# Reshaping an antibody Fv against a cyanobacterial calcium-binding protein

The starting design was an antibody Fv set across loops and strands of its target, a calcium-binding protein from *Thermoleptolyngbya oregonensis* (possibly just one domain of it). All structures and binding effects here were computed, and none was measured.

Target: MVGGPGDDVLRGGPGRDTFHLNAPGQGIDQINDFTPGVDRLRIAASDFENFQSAGPLQANRFAVGVAARTPLHRIIYNPLNGDLLYDANGSGDGVGAVQIAILPRNLSLSHSDILVM

Starting design: VH: DVQLQESGPSLVKPSQTLSLTCSVTGDSVTSKSWSWIRKFPGNRLEYMGFVVQSGKVVYNPSLKSRISITRDTSKNQYYLDLNSVTTEDTATYYCANNEGDYWGQGTLVTVSA VL: DIVLTQSPATLSVTPGNSVSLSCRASQSVEFELHWYQQKSHESPRLLIKYASTRASGIPSRFSGSGSGTDFTLSINSVETEDFGMYFCQQDEDLPKTFGGGTKLEIK

Residues are numbered sequentially along each chain, with no antibody numbering scheme. In CDR-H2, heavy F50, V52 and V58 covered the target's G37 and V38. Light E30, E32, D91 and E92 formed salt bridges among target R16, R40 and R42. Light F31 lay against target G55, L115 and M117, light Y50 against P56, and light L94 against R16. Each round modified the working design, meaning the best so far, and was compared with it.

## Round 1: heavy F50K, light F31I

Think of heavy F50K with light F31I as a large downgrade to predicted binding. The substitutions removed one aromatic ring from target V38 and another from G55, L115 and M117. The variant could not be placed reliably, so lost hydrophobic contact was only a possible explanation. The starting design stayed.

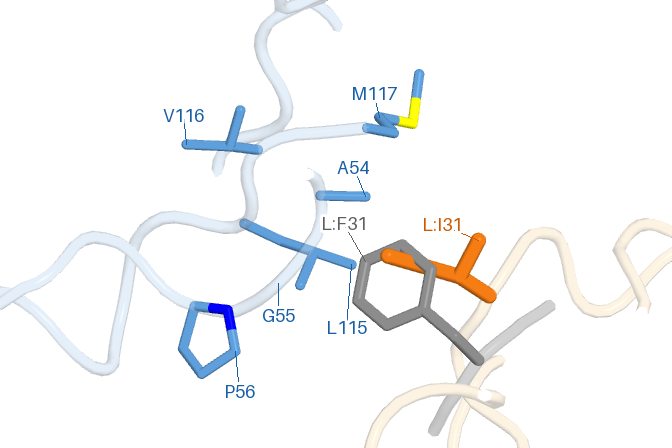
Light F31I near target G55, L115 and M117, with the old side chain gray, the new one orange and target residues blue. The close-ups each come from a single predicted structure, whose polar contacts are dashed; some don't hold up in repeat predictions, and the text doesn't count them.

## Round 2: heavy F50K/V52H, light E30D/F31I

With heavy F50K/V52H and light E30D/F31I in place, predicted binding rose, and this became the working design. The pose shifted. Where valine had only touched target G37, heavy H52 met P36, G37 and D113, hydrogen-bonding to D113 and the G37 backbone. Heavy K50 also bonded to that backbone, despite the like charge of target R16 nearby, and heavy Q53 reached S110 and S112.

Light D30 kept the salt bridge to target R42 but left M117, light I31 retained only M117, and light D91 lost its bridge to R40. Since round 1 shared the other substitutions, V52H, E30D or both made the difference. The histidine's new bonds made it the likelier candidate.

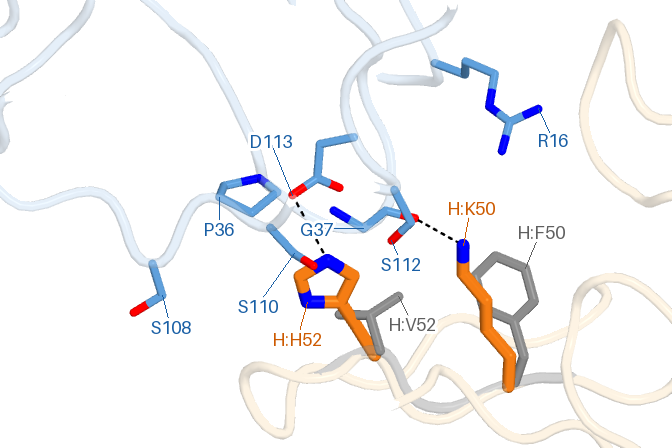
Heavy V52H and F50K, with the two binders superposed, near target R16, P36, G37 and D113.

## Round 3: heavy S33T, light D30N/Y50V/L94F

Relative to the working design, heavy S33T with light D30N/Y50V/L94F seemed to strongly disfavor complex formation in the model, and was dropped. No dependable pose emerged. Light D30N removed the charge paired with target R42, and Y50V removed a ring lying over A54, G55 and P56. Either could have hurt, as could the changes beside target S112 and R16.

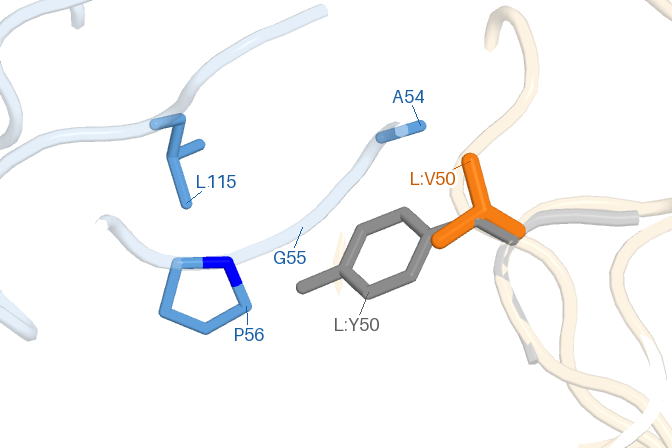
Light Y50V, superposed on the working design's pose, near target A54, G55 and P56.

## Round 4: heavy S33Q, light L94M

Heavy S33Q with light L94M improved predicted binding, and both were carried forward. Heavy S33 had only grazed target S112, whereas the longer glutamine settled against it. Light M94 kept leucine's contact with target R16 and added V38. Extra reach plausibly helped at either site.

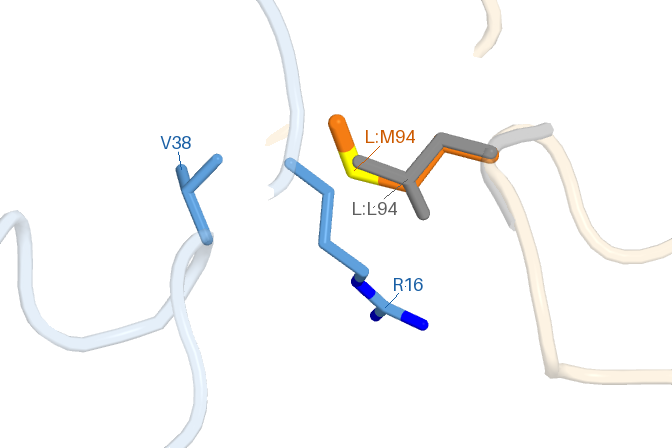
Light L94M near target R16 and V38.

## Round 5: heavy K56R/V57P

The heavy K56R/V57P variant's predicted affinity was higher, so it became the working design. Heavy R56 kept lysine's contact with target T35 and added a hydrogen bond to the P36 backbone, a natural job for a guanidinium group. Position 57 made no lasting contact before or after, though proline may have stiffened the loop. Heavy V58 gained target G37 and V38, light D30 gained M117, and light M94 let go of V38.

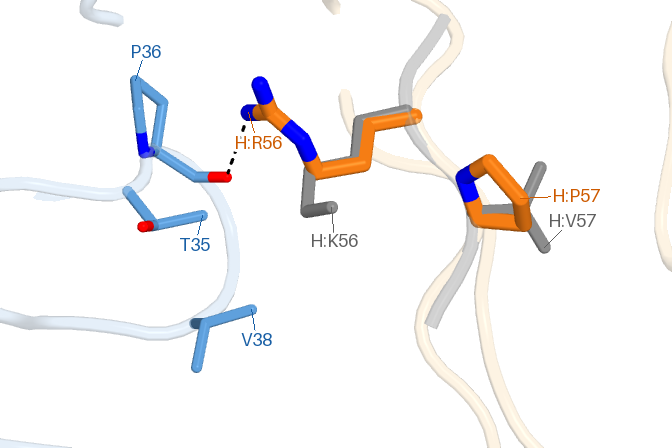
Heavy K56R and V57P near target T35, P36 and V38.

## Round 6: heavy Q33S/K50F

Heavy Q33S/K50F was a loss for predicted binding and was set aside. Heavy Q33, by now hydrogen-bonded to target S112, gave way to a serine that hardly reached it, and heavy Q53 lost its S112 bond too. Phenylalanine still touched target G37 but could not replace lysine's backbone bond. These polar contacts apparently outweighed any relief from repulsion by target R16.

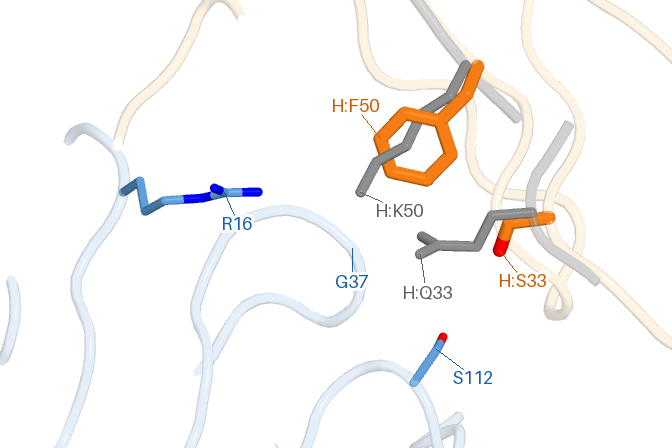
Heavy K50F and Q33S near target R16, G37 and S112.

## Round 7: light D30N/I31L/E32Q/Y50L

Light D30N/I31L/E32Q/Y50L amounted to a severe downgrade to predicted binding, and was discarded. Amides replaced the acids paired with target R42 and R40, while leucines replaced the residues against M117 and the A54–P56 loop. Losing charge complementarity was a reasonable suspect, but the model gave no trustworthy complex to inspect.

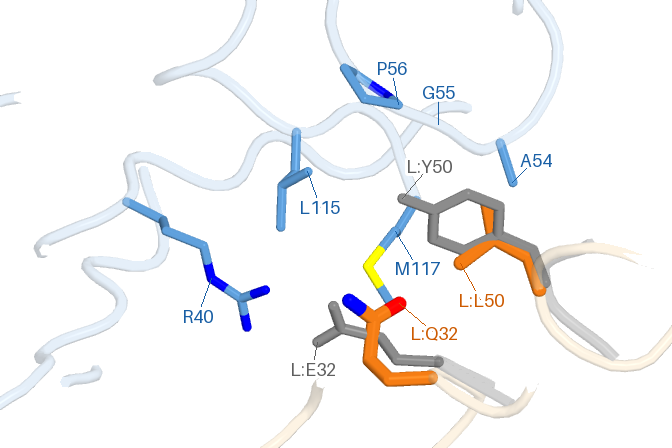
Light Y50L and E32Q, superposed on the working design's pose, near target R40, P56 and M117.

## Round 8: heavy K50N/H52S/E99W, light Y50M

With heavy K50N/H52S/E99W and light Y50M in place, predicted binding fell sharply, and the working design stood. Shorter side chains replaced those bonded to target G37 and D113, and the tyrosine over A54–P56 was gone. Tryptophan added bulk where heavy E99 had only skimmed target P56 and S112. The placement was too uncertain to separate these effects.

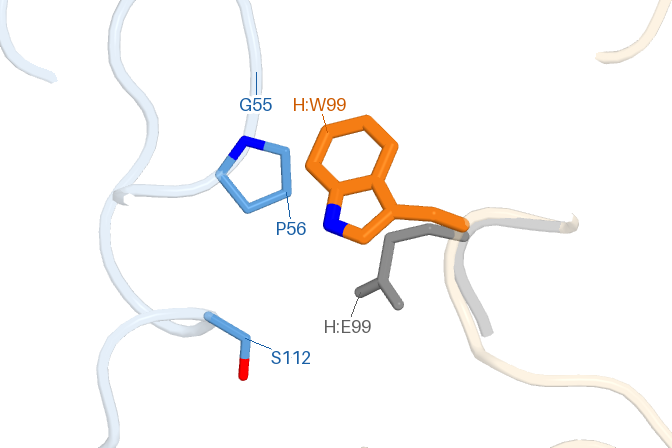
Heavy E99W, superposed on the working design's pose, near target G55, P56 and S112.

## Round 9: heavy K50F/H52V

Heavy K50F/H52V was predicted to strongly disfavor complex formation and was not kept. It restored the original hydrophobic pair, neither able to make the side-chain hydrogen bonds to target G37 and D113. No reliable pose was found, suggesting that the remodelled interface depended on this polar pair.

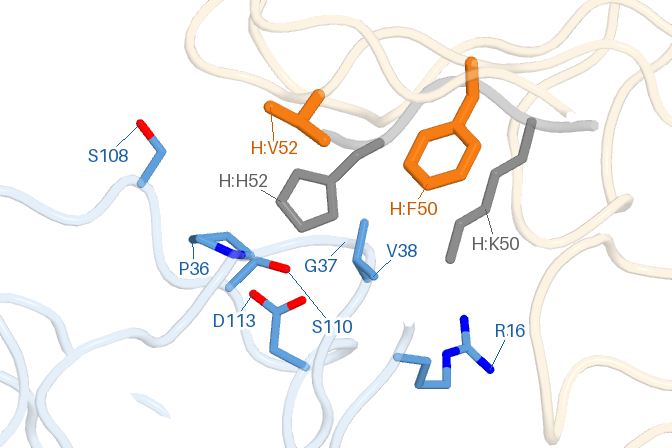
Heavy H52V and K50F near target P36, G37, V38 and D113.

## Round 10: heavy K50D/V58L, light Y50N/D91A

Heavy K50D/V58L with light Y50N/D91A greatly weakened predicted binding and was rejected. An acid at heavy 50 might have suited target R16, but it gave up the lysine bonded to G37. Meanwhile light D91A removed an existing bridge to R16, light Y50N removed the ring over A54–P56, and heavy V58L added bulk by G37 and V38. Without a credible pose, the cause stayed unresolved.

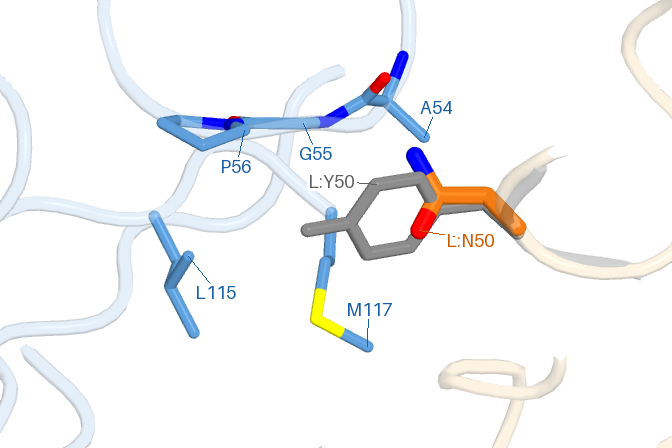
Light Y50N, superposed on the working design's pose, near target A54, G55 and P56.

## Round 11: heavy R56D, light M94W

The predicted affinity of heavy R56D with light M94W was lower, and neither was retained. The short aspartate lost both target T35 and the P36 backbone bond. Light W94 only brushed target R16, as methionine had, so the arginine's removal looked the likelier cause.

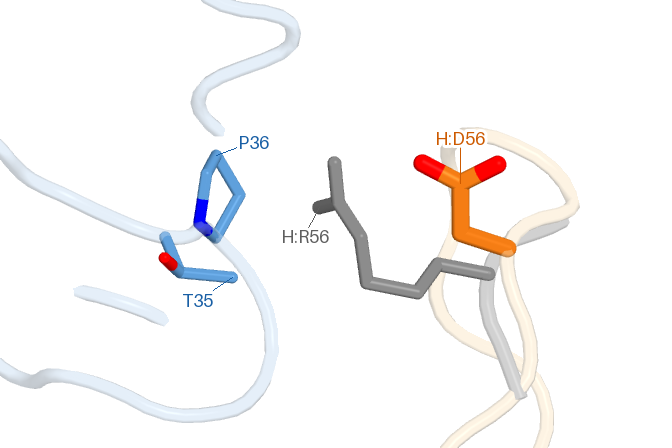
Heavy R56D near target T35 and P36.

## Round 12: heavy H52A/R56K

Heavy H52A/R56K was a major loss for predicted binding and went no further. Alanine gave up target P36 and D113 and scarcely reached G37. Lysine kept the charge at heavy 56 but held neither T35 nor P36, and heavy V58 slipped off G37. The CDR-H2 grip appeared to loosen broadly.

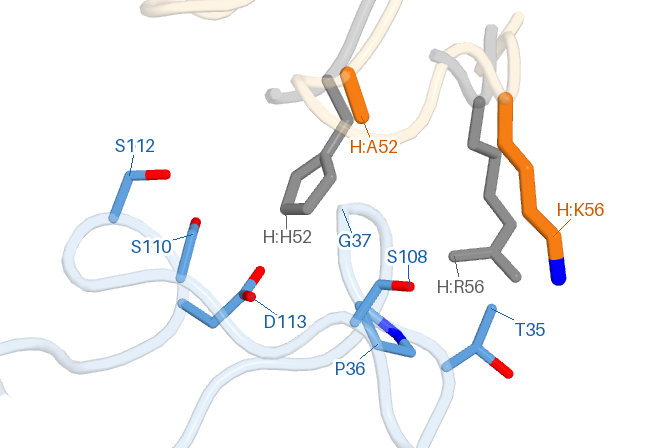
Heavy H52A and R56K near target T35, P36, G37 and D113.

## Round 13: light I31F/D93Y

Think of light I31F/D93Y as a downgrade to predicted binding, which left the working design unchanged. Phenylalanine touched target M117 just as isoleucine had, and tyrosine lost aspartate's faint contact with R16. Light Y50 gained M117 as light D30 lost it, and light E92 traded its backbone bond to R40 for a salt bridge. These exchanges did not clearly explain the decline.

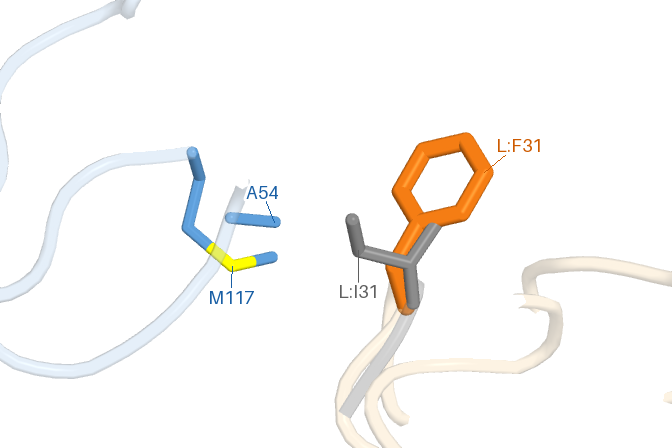
Light I31F near target A54 and M117.

## Round 14: light E32D/D93T

With light E32D/D93T in place, predicted binding stayed about level, and the pair was not adopted. Light D32 lost target M117 but preserved the salt bridge to R40, which light E92 now also bridged. Threonine lost only a marginal contact with R16. Charge seemed more important than length at light 32.

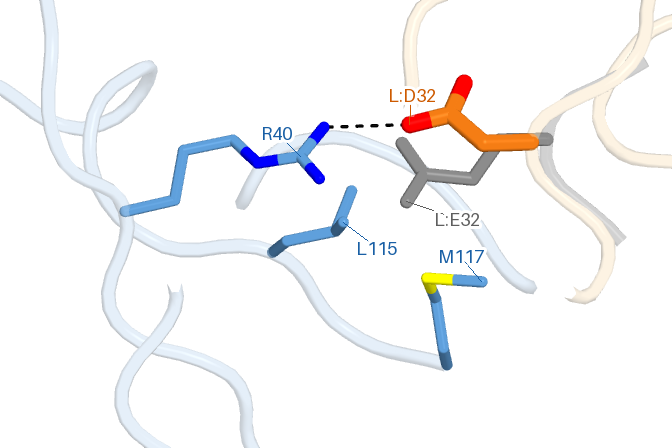
Light E32D near target R40, L115 and M117.

## Round 15: heavy H52V/R56K

Relative to the working design, heavy H52V/R56K seemed to disfavor the modelled complex, and was dropped. Valine lost target P36 and D113 and only grazed G37, while lysine again made no lasting contact. Heavy E99 gained target P56 and light M94 gained V38. The decline was milder than in round 12, which differed only in having alanine at heavy 52, so some bulk there probably helped.

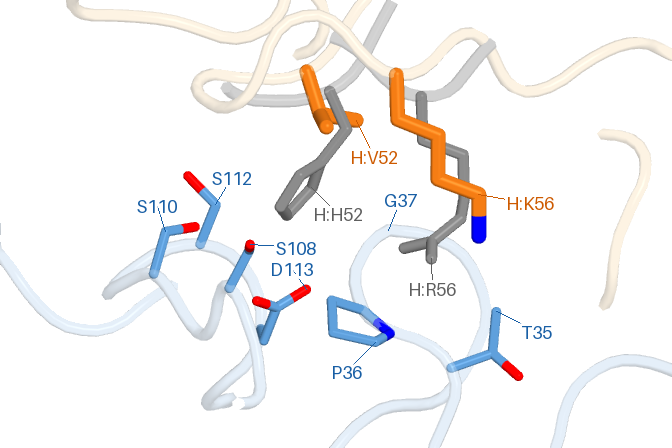
Heavy H52V and R56K near target T35, P36, G37 and D113.

## Round 16: light D91E/M94Y

Light D91E/M94Y had essentially no effect on predicted binding and was not taken up. Light E91 kept a backbone hydrogen bond to target R16 but lost the salt bridge and the backbone bond to R40. Tyrosine, like methionine, hardly touched R16. Heavy K50 no longer sat near that arginine and heavy E99 gained target P56, perhaps offsetting the losses.

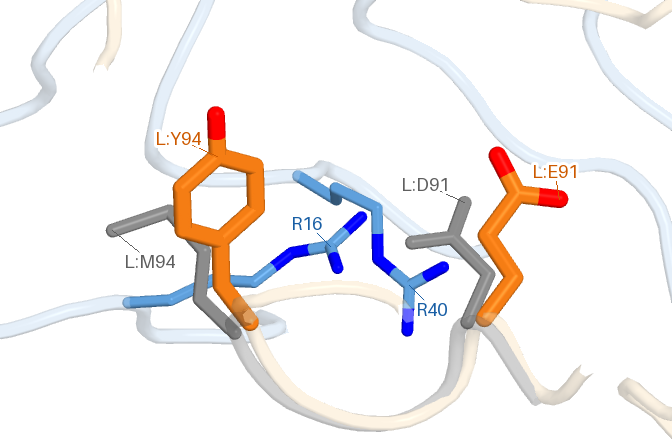
Light D91E and M94Y near target R16 and R40.

## Round 17: heavy H52Y, light I31V/Y50L/D93N

For heavy H52Y with light I31V/Y50L/D93N, predicted affinity was much lower, and the working design remained. Tyrosine may have been too large for histidine's place among target P36, G37 and D113. However, the light substitutions also trimmed side chains against M117 and A54–P56 and removed a charge near R16. No convincing pose was available to distinguish these possibilities.

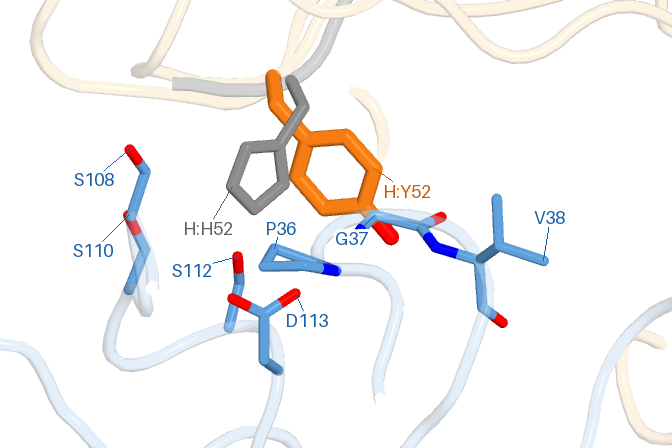
Heavy H52Y, superposed on the working design's pose, near target P36, G37 and D113.

## Round 18: heavy Q33T/R56Y

Heavy Q33T/R56Y was a loss for predicted binding and was not kept. Threonine fell short of glutamine's hydrogen bond to target S112. Tyrosine still lay against T35 but lost the P36 backbone bond. Light M94 regained target V38, apparently too little to compensate.

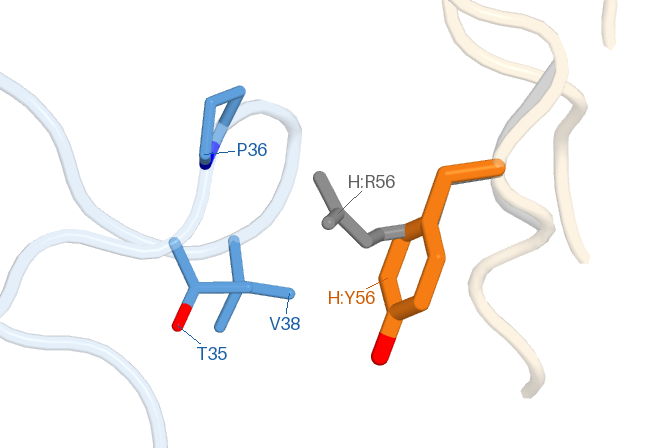
Heavy R56Y near target T35, P36 and V38.

## The final design

The best design overall came from round 5, carrying heavy S33Q/F50K/V52H/K56R/V57P and light E30D/F31I/L94M. Its predicted binding was far better than the starting design's, and its interface was modelled with confidence.

Final design: VH: DVQLQESGPSLVKPSQTLSLTCSVTGDSVTSKQWSWIRKFPGNRLEYMGKVHQSGRPVYNPSLKSRISITRDTSKNQYYLDLNSVTTEDTATYYCANNEGDYWGQGTLVTVSA VL: DIVLTQSPATLSVTPGNSVSLSCRASQSVDIELHWYQQKSHESPRLLIKYASTRASGIPSRFSGSGSGTDFTLSINSVETEDFGMYFCQQDEDMPKTFGGGTKLEIK

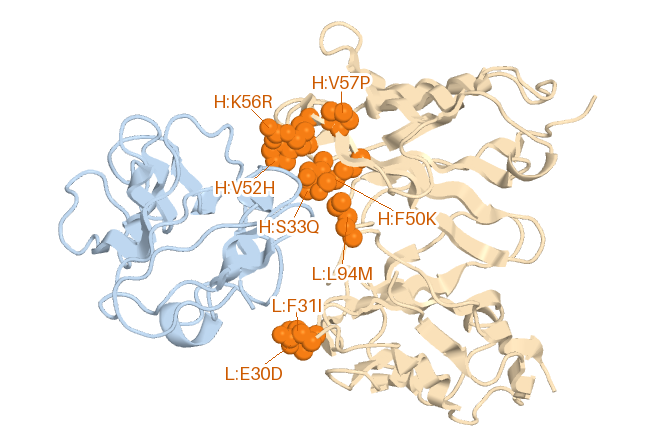
The whole final complex, with the target pale blue, the binder pale orange and side chains that differ from the start as orange spheres.

## What this target wants from a binder

The predictions favored hydrogen-bond donors along the target's T35–G37 loop and the helical turn at S112 and D113. That meant histidine at heavy 52 for D113, lysine at heavy 50 and arginine at heavy 56 for the loop backbone, and glutamines at heavy 33 and 53 for S112. Heavy V58 supplied hydrophobic cover for G37 and V38.

On the light chain, they favored acids at 30, 32 and 91 facing target R42, R40 and R16, isoleucine at 31 against M117, and tyrosine at 50 over A54–P56. Swapping one acid for the other at light 32 or 91 appeared tolerable, as did some variation at 93 and 94.

The predictions argued against shortening the heavy-chain donors or making them hydrophobic, neutralizing the light-chain acids at 30, 32 and 91, and replacing light Y50. Every variant lacking that tyrosine lost a reliable pose, but each carried other changes too. Because substitutions always came in groups, these preferences are better supported as a pattern than residue by residue.